# Mutating a minibinder against a DUF6166 domain protein

The target was a DUF6166 domain-containing protein from *Pseudomonas japonica*: MTEKRYTLDDFDFSRVNQPRPGEPTILLRLVEGAGVALYRHRDDSGAELIPAAPHLFKYRGGYTWGYGGSGPRNLSHAISAHLFQDSTLTDSALIERASVILGLISQLRQDKEHDIKVADIEKLFA

The starting design was a 90-residue minibinder: RLLLSENILKVLDVSFKDKNTIILVLAVRSSKSGKIYIARVTVYRDNGELKAKAKLENGGPDLGVKAEIVKDKDGNPVLKVDIVPASEAQ

The site centred on target strands bearing nonpolar Val31, Val36 and Leu38 alongside Arg29 and Arg40. Target loops added Tyr6, Phe11, Phe13 and the stretch from Asp44 to Leu49. The binder met this surface mainly with its first three strands. All structures and binding effects described here were computed, not measured.

## Round 1: Leu12→Ile

Judged against the starting design, Leu12→Ile improved predicted binding. Both isomers, in strand 1, rested against target Arg29 and Leu38, but the pose shifted: binder Leu4 reached target Tyr6 and binder Ile38 reached target Leu49, while binder Leu9 left target Val31. The benefit may have come from this repositioning. The variant became the current lead.

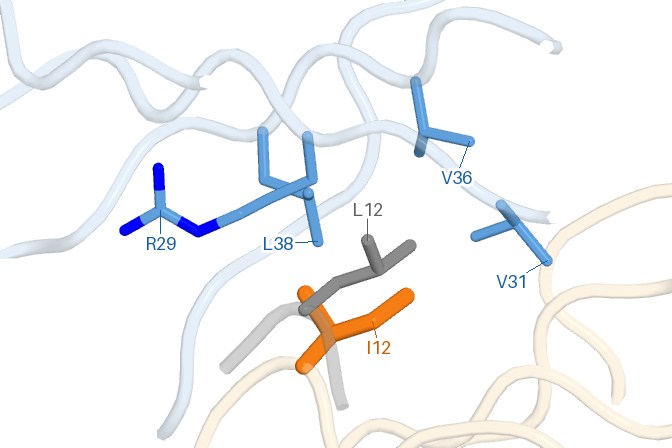
Leu12→Ile, with the old side chain gray, the new one orange, and target Arg29, Val31, Val36 and Leu38 blue. Dashes in these pictures mark polar contacts in a single prediction; the discussion ignores those that don't recur across predictions.

## Round 2: Ile12→Leu/Glu57→Leu

With Ile12→Leu/Glu57→Leu in place, predicted binding rose. The restored Leu12 touched target Arg29, Val31 and Leu38, and its backbone hydrogen-bonded to that arginine. Loop residue 57 still lay against target Leu49, where leucine presumably suited a nonpolar neighbour better than a carboxylate had. This variant became the current lead, carrying only Glu57→Leu relative to the start.

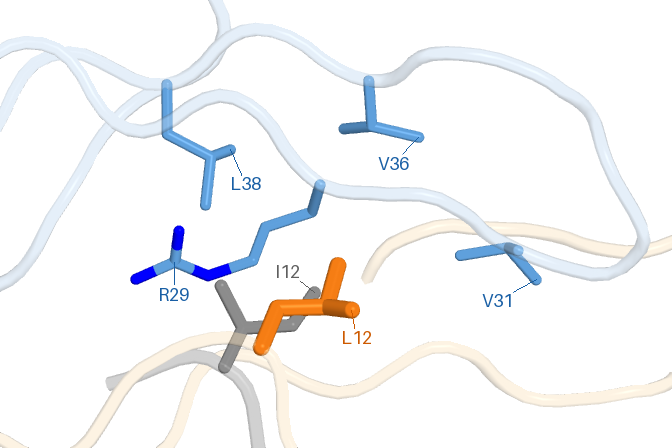
Ile12→Leu beside target Arg29, Val31, Val36 and Leu38.

## Round 3: Leu12→Tyr/Val43→Phe

In the model, Leu12→Tyr/Val43→Phe left the binder far worse at binding than the current lead. Tyr12 kept leucine's partners and added target Val36, while Phe43 in strand 3 newly reached target Phe13. Binder Leu50 and Asn58 lost target Leu8 and Leu49, respectively. Either ring may have been too bulky, and both were discarded.

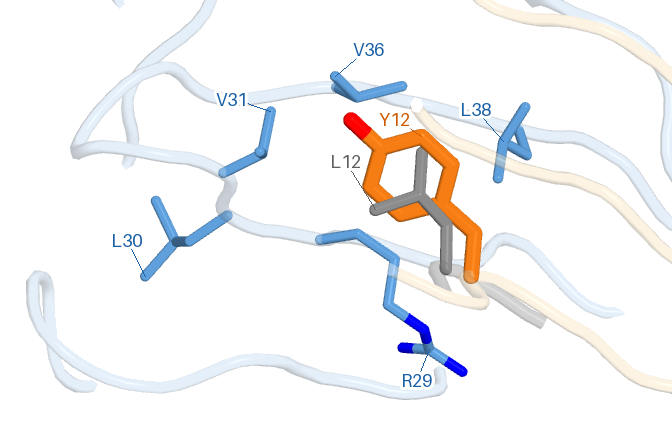
Leu12→Tyr among target Arg29, Val31, Val36 and Leu38.

## Round 4: Lys19→Ser/Leu24→Phe

Lys19→Ser/Leu24→Phe seemed not to matter for predicted binding. Loop residue 19 only grazed target Phe13 and Val16 in either form. Phe24 in strand 2 gained target Phe11, perhaps offset by lost packing against target Arg40 and Leu8. Neither mutation was kept.

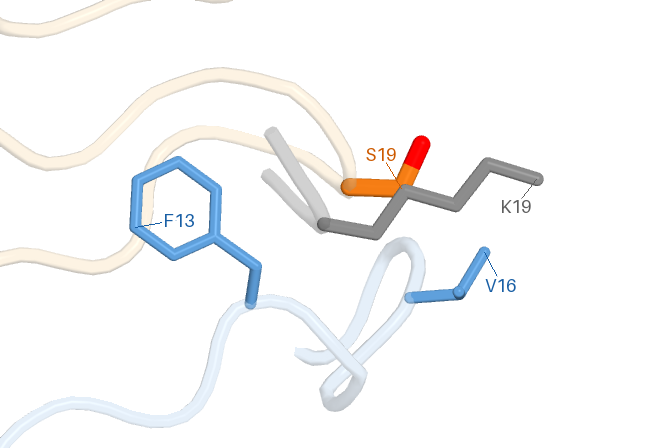
Lys19→Ser near target Phe13 and Val16.

## Round 5: Lys19→Glu

Carrying Lys19→Glu, the binder was unchanged in computed binding. Glu19 formed a backbone-to-backbone hydrogen bond with target Val16. Tolerance of the reversed charge suggested that this side chain contributed little, and the current lead stood.

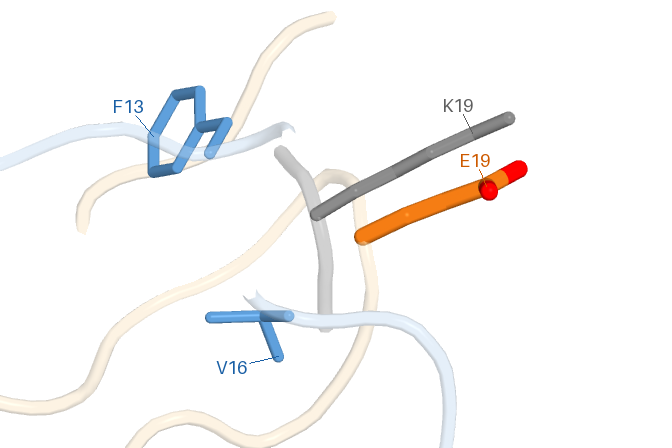
Lys19→Glu near target Phe13 and Val16.

## Round 6: Leu4→Val/Leu12→Lys

Against the current lead, Leu4→Val/Leu12→Lys greatly diminished predicted binding and was rejected. Loop residue Leu4 had engaged target Arg5 and Tyr6, and Leu12 had covered target Val31 and Leu38. The variant could not be placed reliably, so its contacts were unknown. A positive charge on that nonpolar patch, beside target Arg29, was a plausible but unisolated cause.

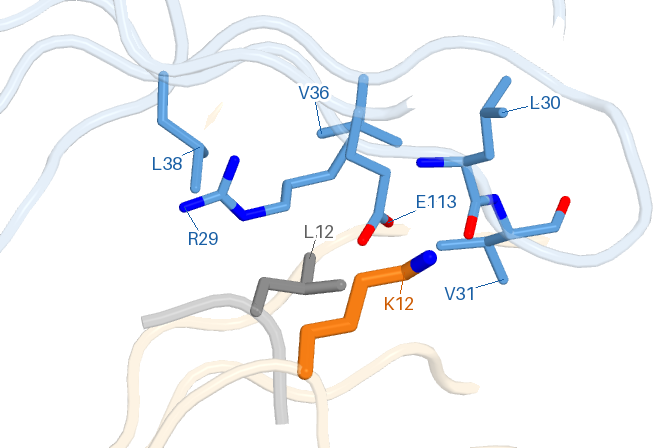
Leu12→Lys, overlaid on the earlier design's pose, with target Arg29, Val31, Leu38 and Glu113.

## Round 7: Ser15→Lys/Phe16→Pro

With Ser15→Lys/Phe16→Pro in strand 1, modelled binding fell steeply. Lys15 met target Asp43, where serine had only brushed nearby residues, and residue 16 exchanged target Phe11 and Val16 for Asn17 and Pro19. The pose shifted, and the binder's N-terminus lost its packing on target Tyr6, Thr7 and Leu8. Proline, lacking a backbone NH, may have distorted the strand. The pair was dropped.

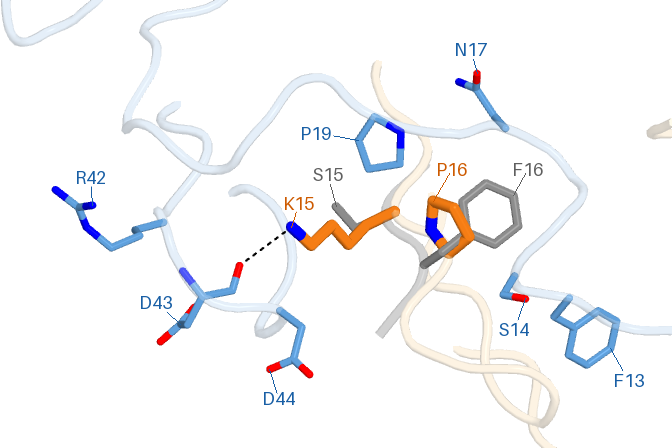
Ser15→Lys/Phe16→Pro with target Asn17, Pro19, Asp43 and Asp44.

## Round 8: Val14→Ile/Phe16→Pro

Val14→Ile/Phe16→Pro was predicted to leave the binder worse at binding. Both positions lost target Phe11: the Ile14 backbone bonded to target Arg20, and Pro16 lay against target Ser14. The pose again moved, costing the same N-terminal packing. Proline was the shared suspect, although never tested alone, and the current lead remained.

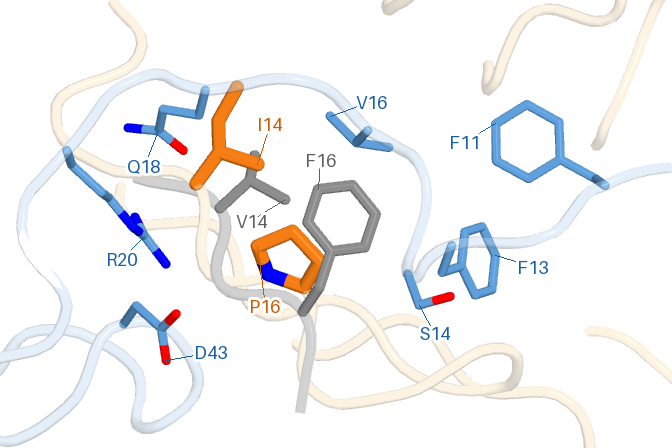
Val14→Ile/Phe16→Pro with target Phe11, Ser14, Val16 and Arg20.

## Round 9: Arg40→Phe

Arg40→Phe made no evident difference to predicted binding and was not adopted. This strand 3 residue stayed against target Gly46 but lost its hydrogen bond to the target Ala47 backbone, which therefore appeared dispensable.

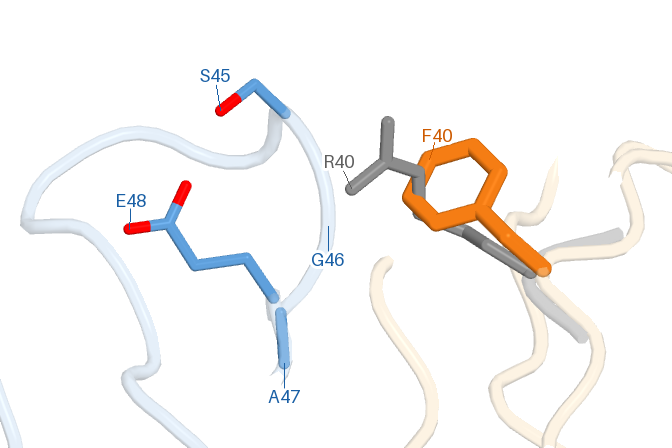
Arg40→Phe beside target Ser45, Gly46, Ala47 and Glu48.

## Round 10: Arg40→Gln/Asp46→Glu

Carrying Arg40→Gln/Asp46→Glu, the binder matched the current lead in predicted binding. Gln40 kept the bond to target Ala47 and added one to target Glu48, which also formed a salt bridge with binder Lys55. Binder residue 46 made no steady contact either way. The new polar pairings may merely have repaid the cost of displacing water. Neither mutation was retained.

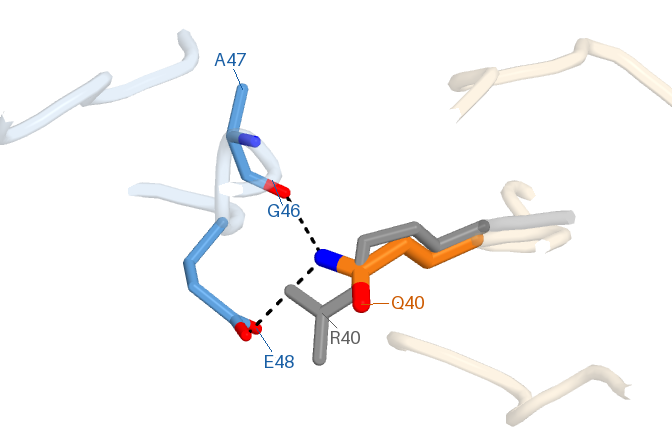
Arg40→Gln beside target Gly46, Ala47 and Glu48.

## Round 11: Arg45→Asn

Arg45→Asn conferred no change in computed binding and was set aside. The shorter strand 3 side chain lost target Phe13. Nearby packing rearranged, perhaps in compensation, with binder Leu2 and Val43 replacing Val14 against target Phe11.

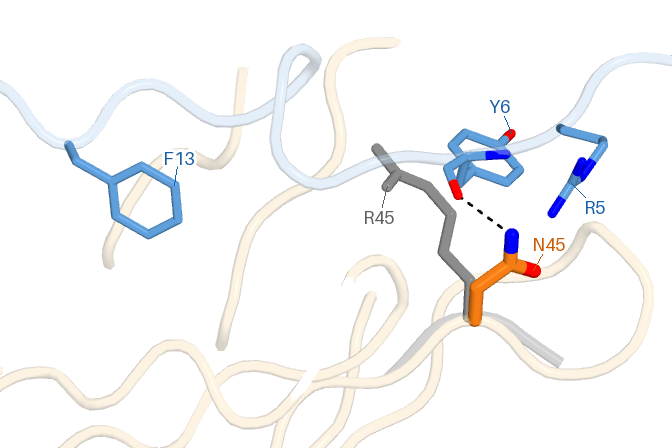
Arg45→Asn with target Arg5, Tyr6 and Phe13.

## Round 12: Asp13→Glu/Ile38→Val

With Asp13→Glu/Ile38→Val in place, predicted binding dropped sharply. In strand 1, Glu13 gained a bond to the target Ala47 backbone but lacked aspartate's salt bridge to target Arg40. In strand 3, Val38 retained target Val36 and Leu49. The pose shifted and N-terminal packing was lost, suggesting that side-chain length mattered at one or both positions. Both mutations were rejected.

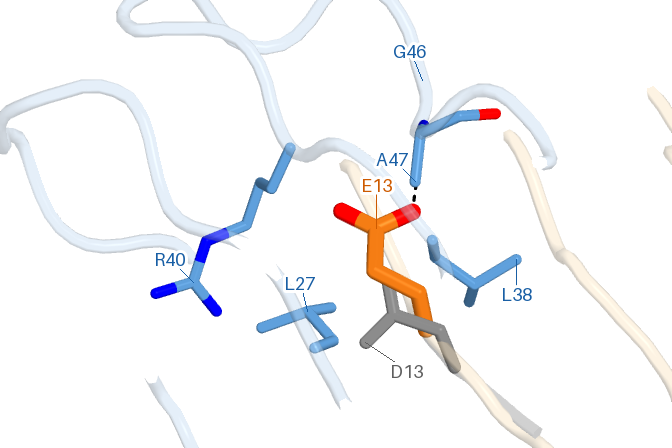
Asp13→Glu with target Leu27, Arg40 and Ala47.

## Round 13: Val25→Asp

In the model, Val25→Asp weakened binding. Valine in strand 2 had touched target Leu38 and Ala47. Aspartate bonded to that alanine's backbone but lost the leucine, and binder Leu12 lost target Val31. The hydrogen bond probably could not pay for placing a charge in nonpolar surroundings, so valine stayed.

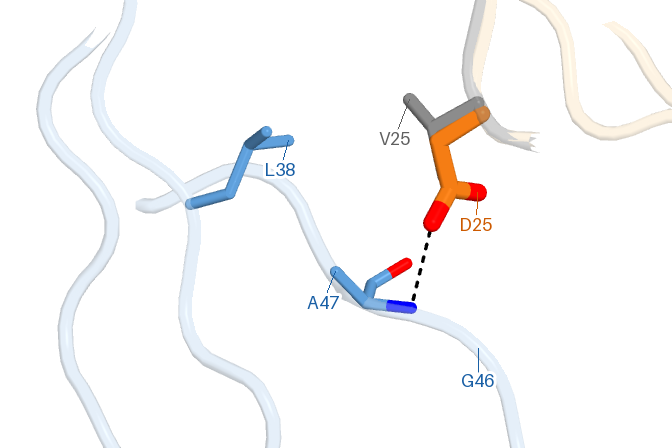
Val25→Asp with target Leu38, Gly46 and Ala47.

## Round 14: Leu9→Val

Leu9→Val seemed neutral for predicted binding and was not kept. Leucine had skimmed target Glu32 and valine skimmed target Val31, consistent with a marginal role for this strand 1 position.

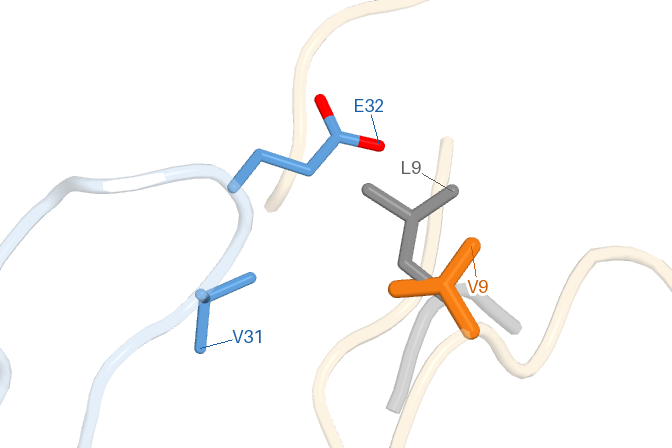
Leu9→Val near target Val31 and Glu32.

## Round 15: Leu4→Phe/Asp13→Leu

Carrying Leu4→Phe/Asp13→Leu, the binder was impaired in predicted binding. Phe4 kept target Tyr6 but lost the backbone bond to target Arg5. Leu13 spread onto target Gly46 and Ala47 but could form no salt bridge, and binder Val25 lost that alanine. Either polar loss could have contributed, and the pair was discarded.

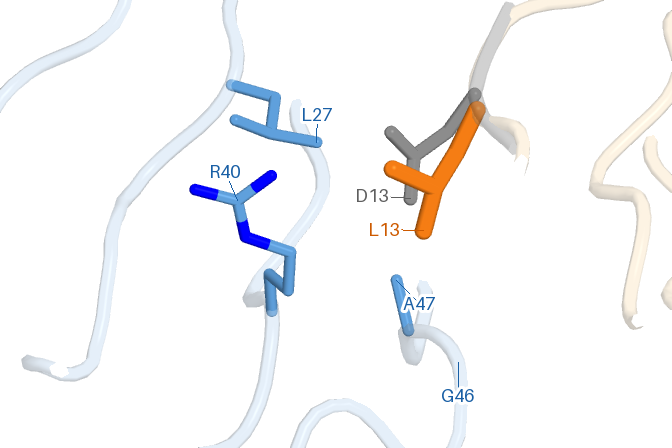
Asp13→Leu with target Leu27, Arg40, Gly46 and Ala47.

## Round 16: Asp13→Met/Phe16→Trp

Judged against the current lead, Asp13→Met/Phe16→Trp diminished modelled binding and was rejected. Met13 made the same contacts as Leu13 had, while Trp16 kept target Phe11 and traded target Val16 for Asp12 and Phe13. The missing salt bridge to target Arg40 was again a likely factor, though the larger ring could not be excluded.

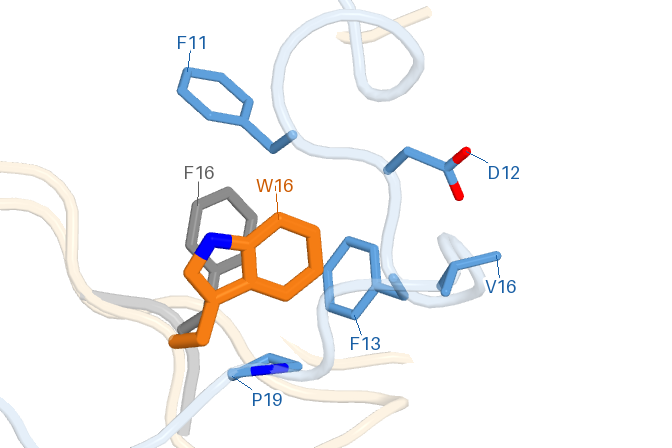
Phe16→Trp with target Phe11, Asp12, Phe13 and Val16.

## Round 17: Leu50→Gly

With Leu50→Gly in strand 4, predicted binding stayed level. Removing the side chain removed its contact with target Leu8, which apparently contributed little. The current lead was retained.

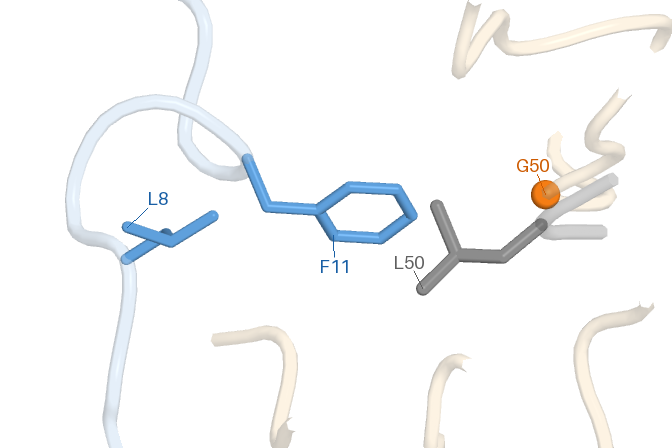
Leu50→Gly near target Leu8 and Phe11.

## Round 18: Leu2→Val/Phe16→Tyr

In the model, Leu2→Val/Phe16→Tyr left binding no better or worse. Loop residue 2 moved from target Thr7 and Leu8 to Phe11, while Tyr16 left that phenylalanine, kept target Val16 and reached target Pro19. A similar ring thus seemed acceptable at position 16, but neither mutation was carried forward.

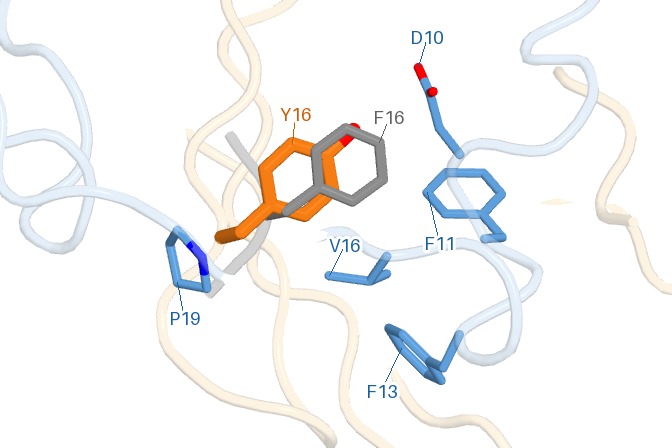
Phe16→Tyr with target Phe11, Val16 and Pro19.

## Round 19: Lys19→Arg

Lys19→Arg seemed not to affect predicted binding and was not adopted. Where lysine had made only glancing contacts, arginine reached target Asn17, while binder Leu50 lost target Leu8. Position 19 again appeared indifferent to its side chain.

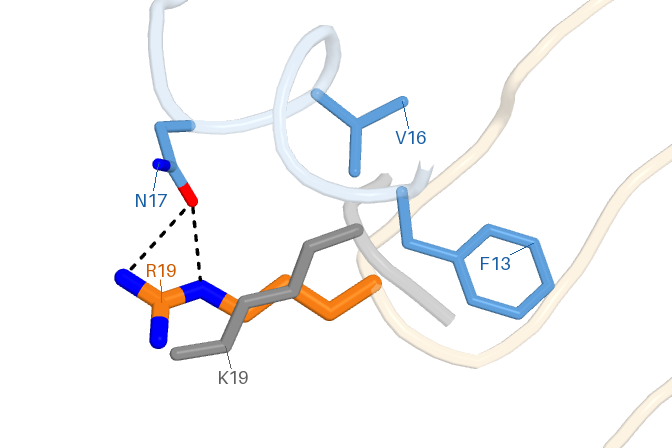
Lys19→Arg near target Phe13, Val16 and Asn17.

## The resulting design: Glu57→Leu

The best design came from round 2: RLLLSENILKVLDVSFKDKNTIILVLAVRSSKSGKIYIARVTVYRDNGELKAKAKLLNGGPDLGVKAEIVKDKDGNPVLKVDIVPASEAQ

Its predicted binding was far better than that of the starting design, and its interface was modelled with confidence. As the only difference between them, Glu57→Leu accounted for that gain.

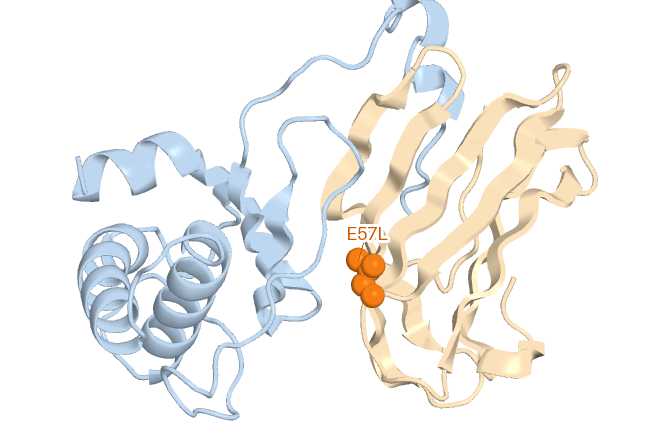
The final complex, with the target pale blue, the binder pale orange and the Glu57→Leu side chain as orange spheres.

## What the target wants from a binder

The predictions favored nonpolar side chains over the target's nonpolar patches: binder Leu57 against target Leu49, Val25 against target Leu38 and Ala47, and leucine or isoleucine at position 12 against target Arg29 and Leu38. With less certainty, because the evidence came from paired mutations, they favored binder Asp13 for its salt bridge to target Arg40, phenylalanine or tyrosine at position 16, and an N-terminus lying along target Tyr6.

Binder positions 9, 19, 40, 45 and 50 tolerated the substitutions tried, and extra hydrogen bonds there brought no predicted gain. The predictions argued against carboxylates at binder positions 25 and 57 and, more tentatively, against lysine or tyrosine at 12, replacement of Asp13, and proline at 16.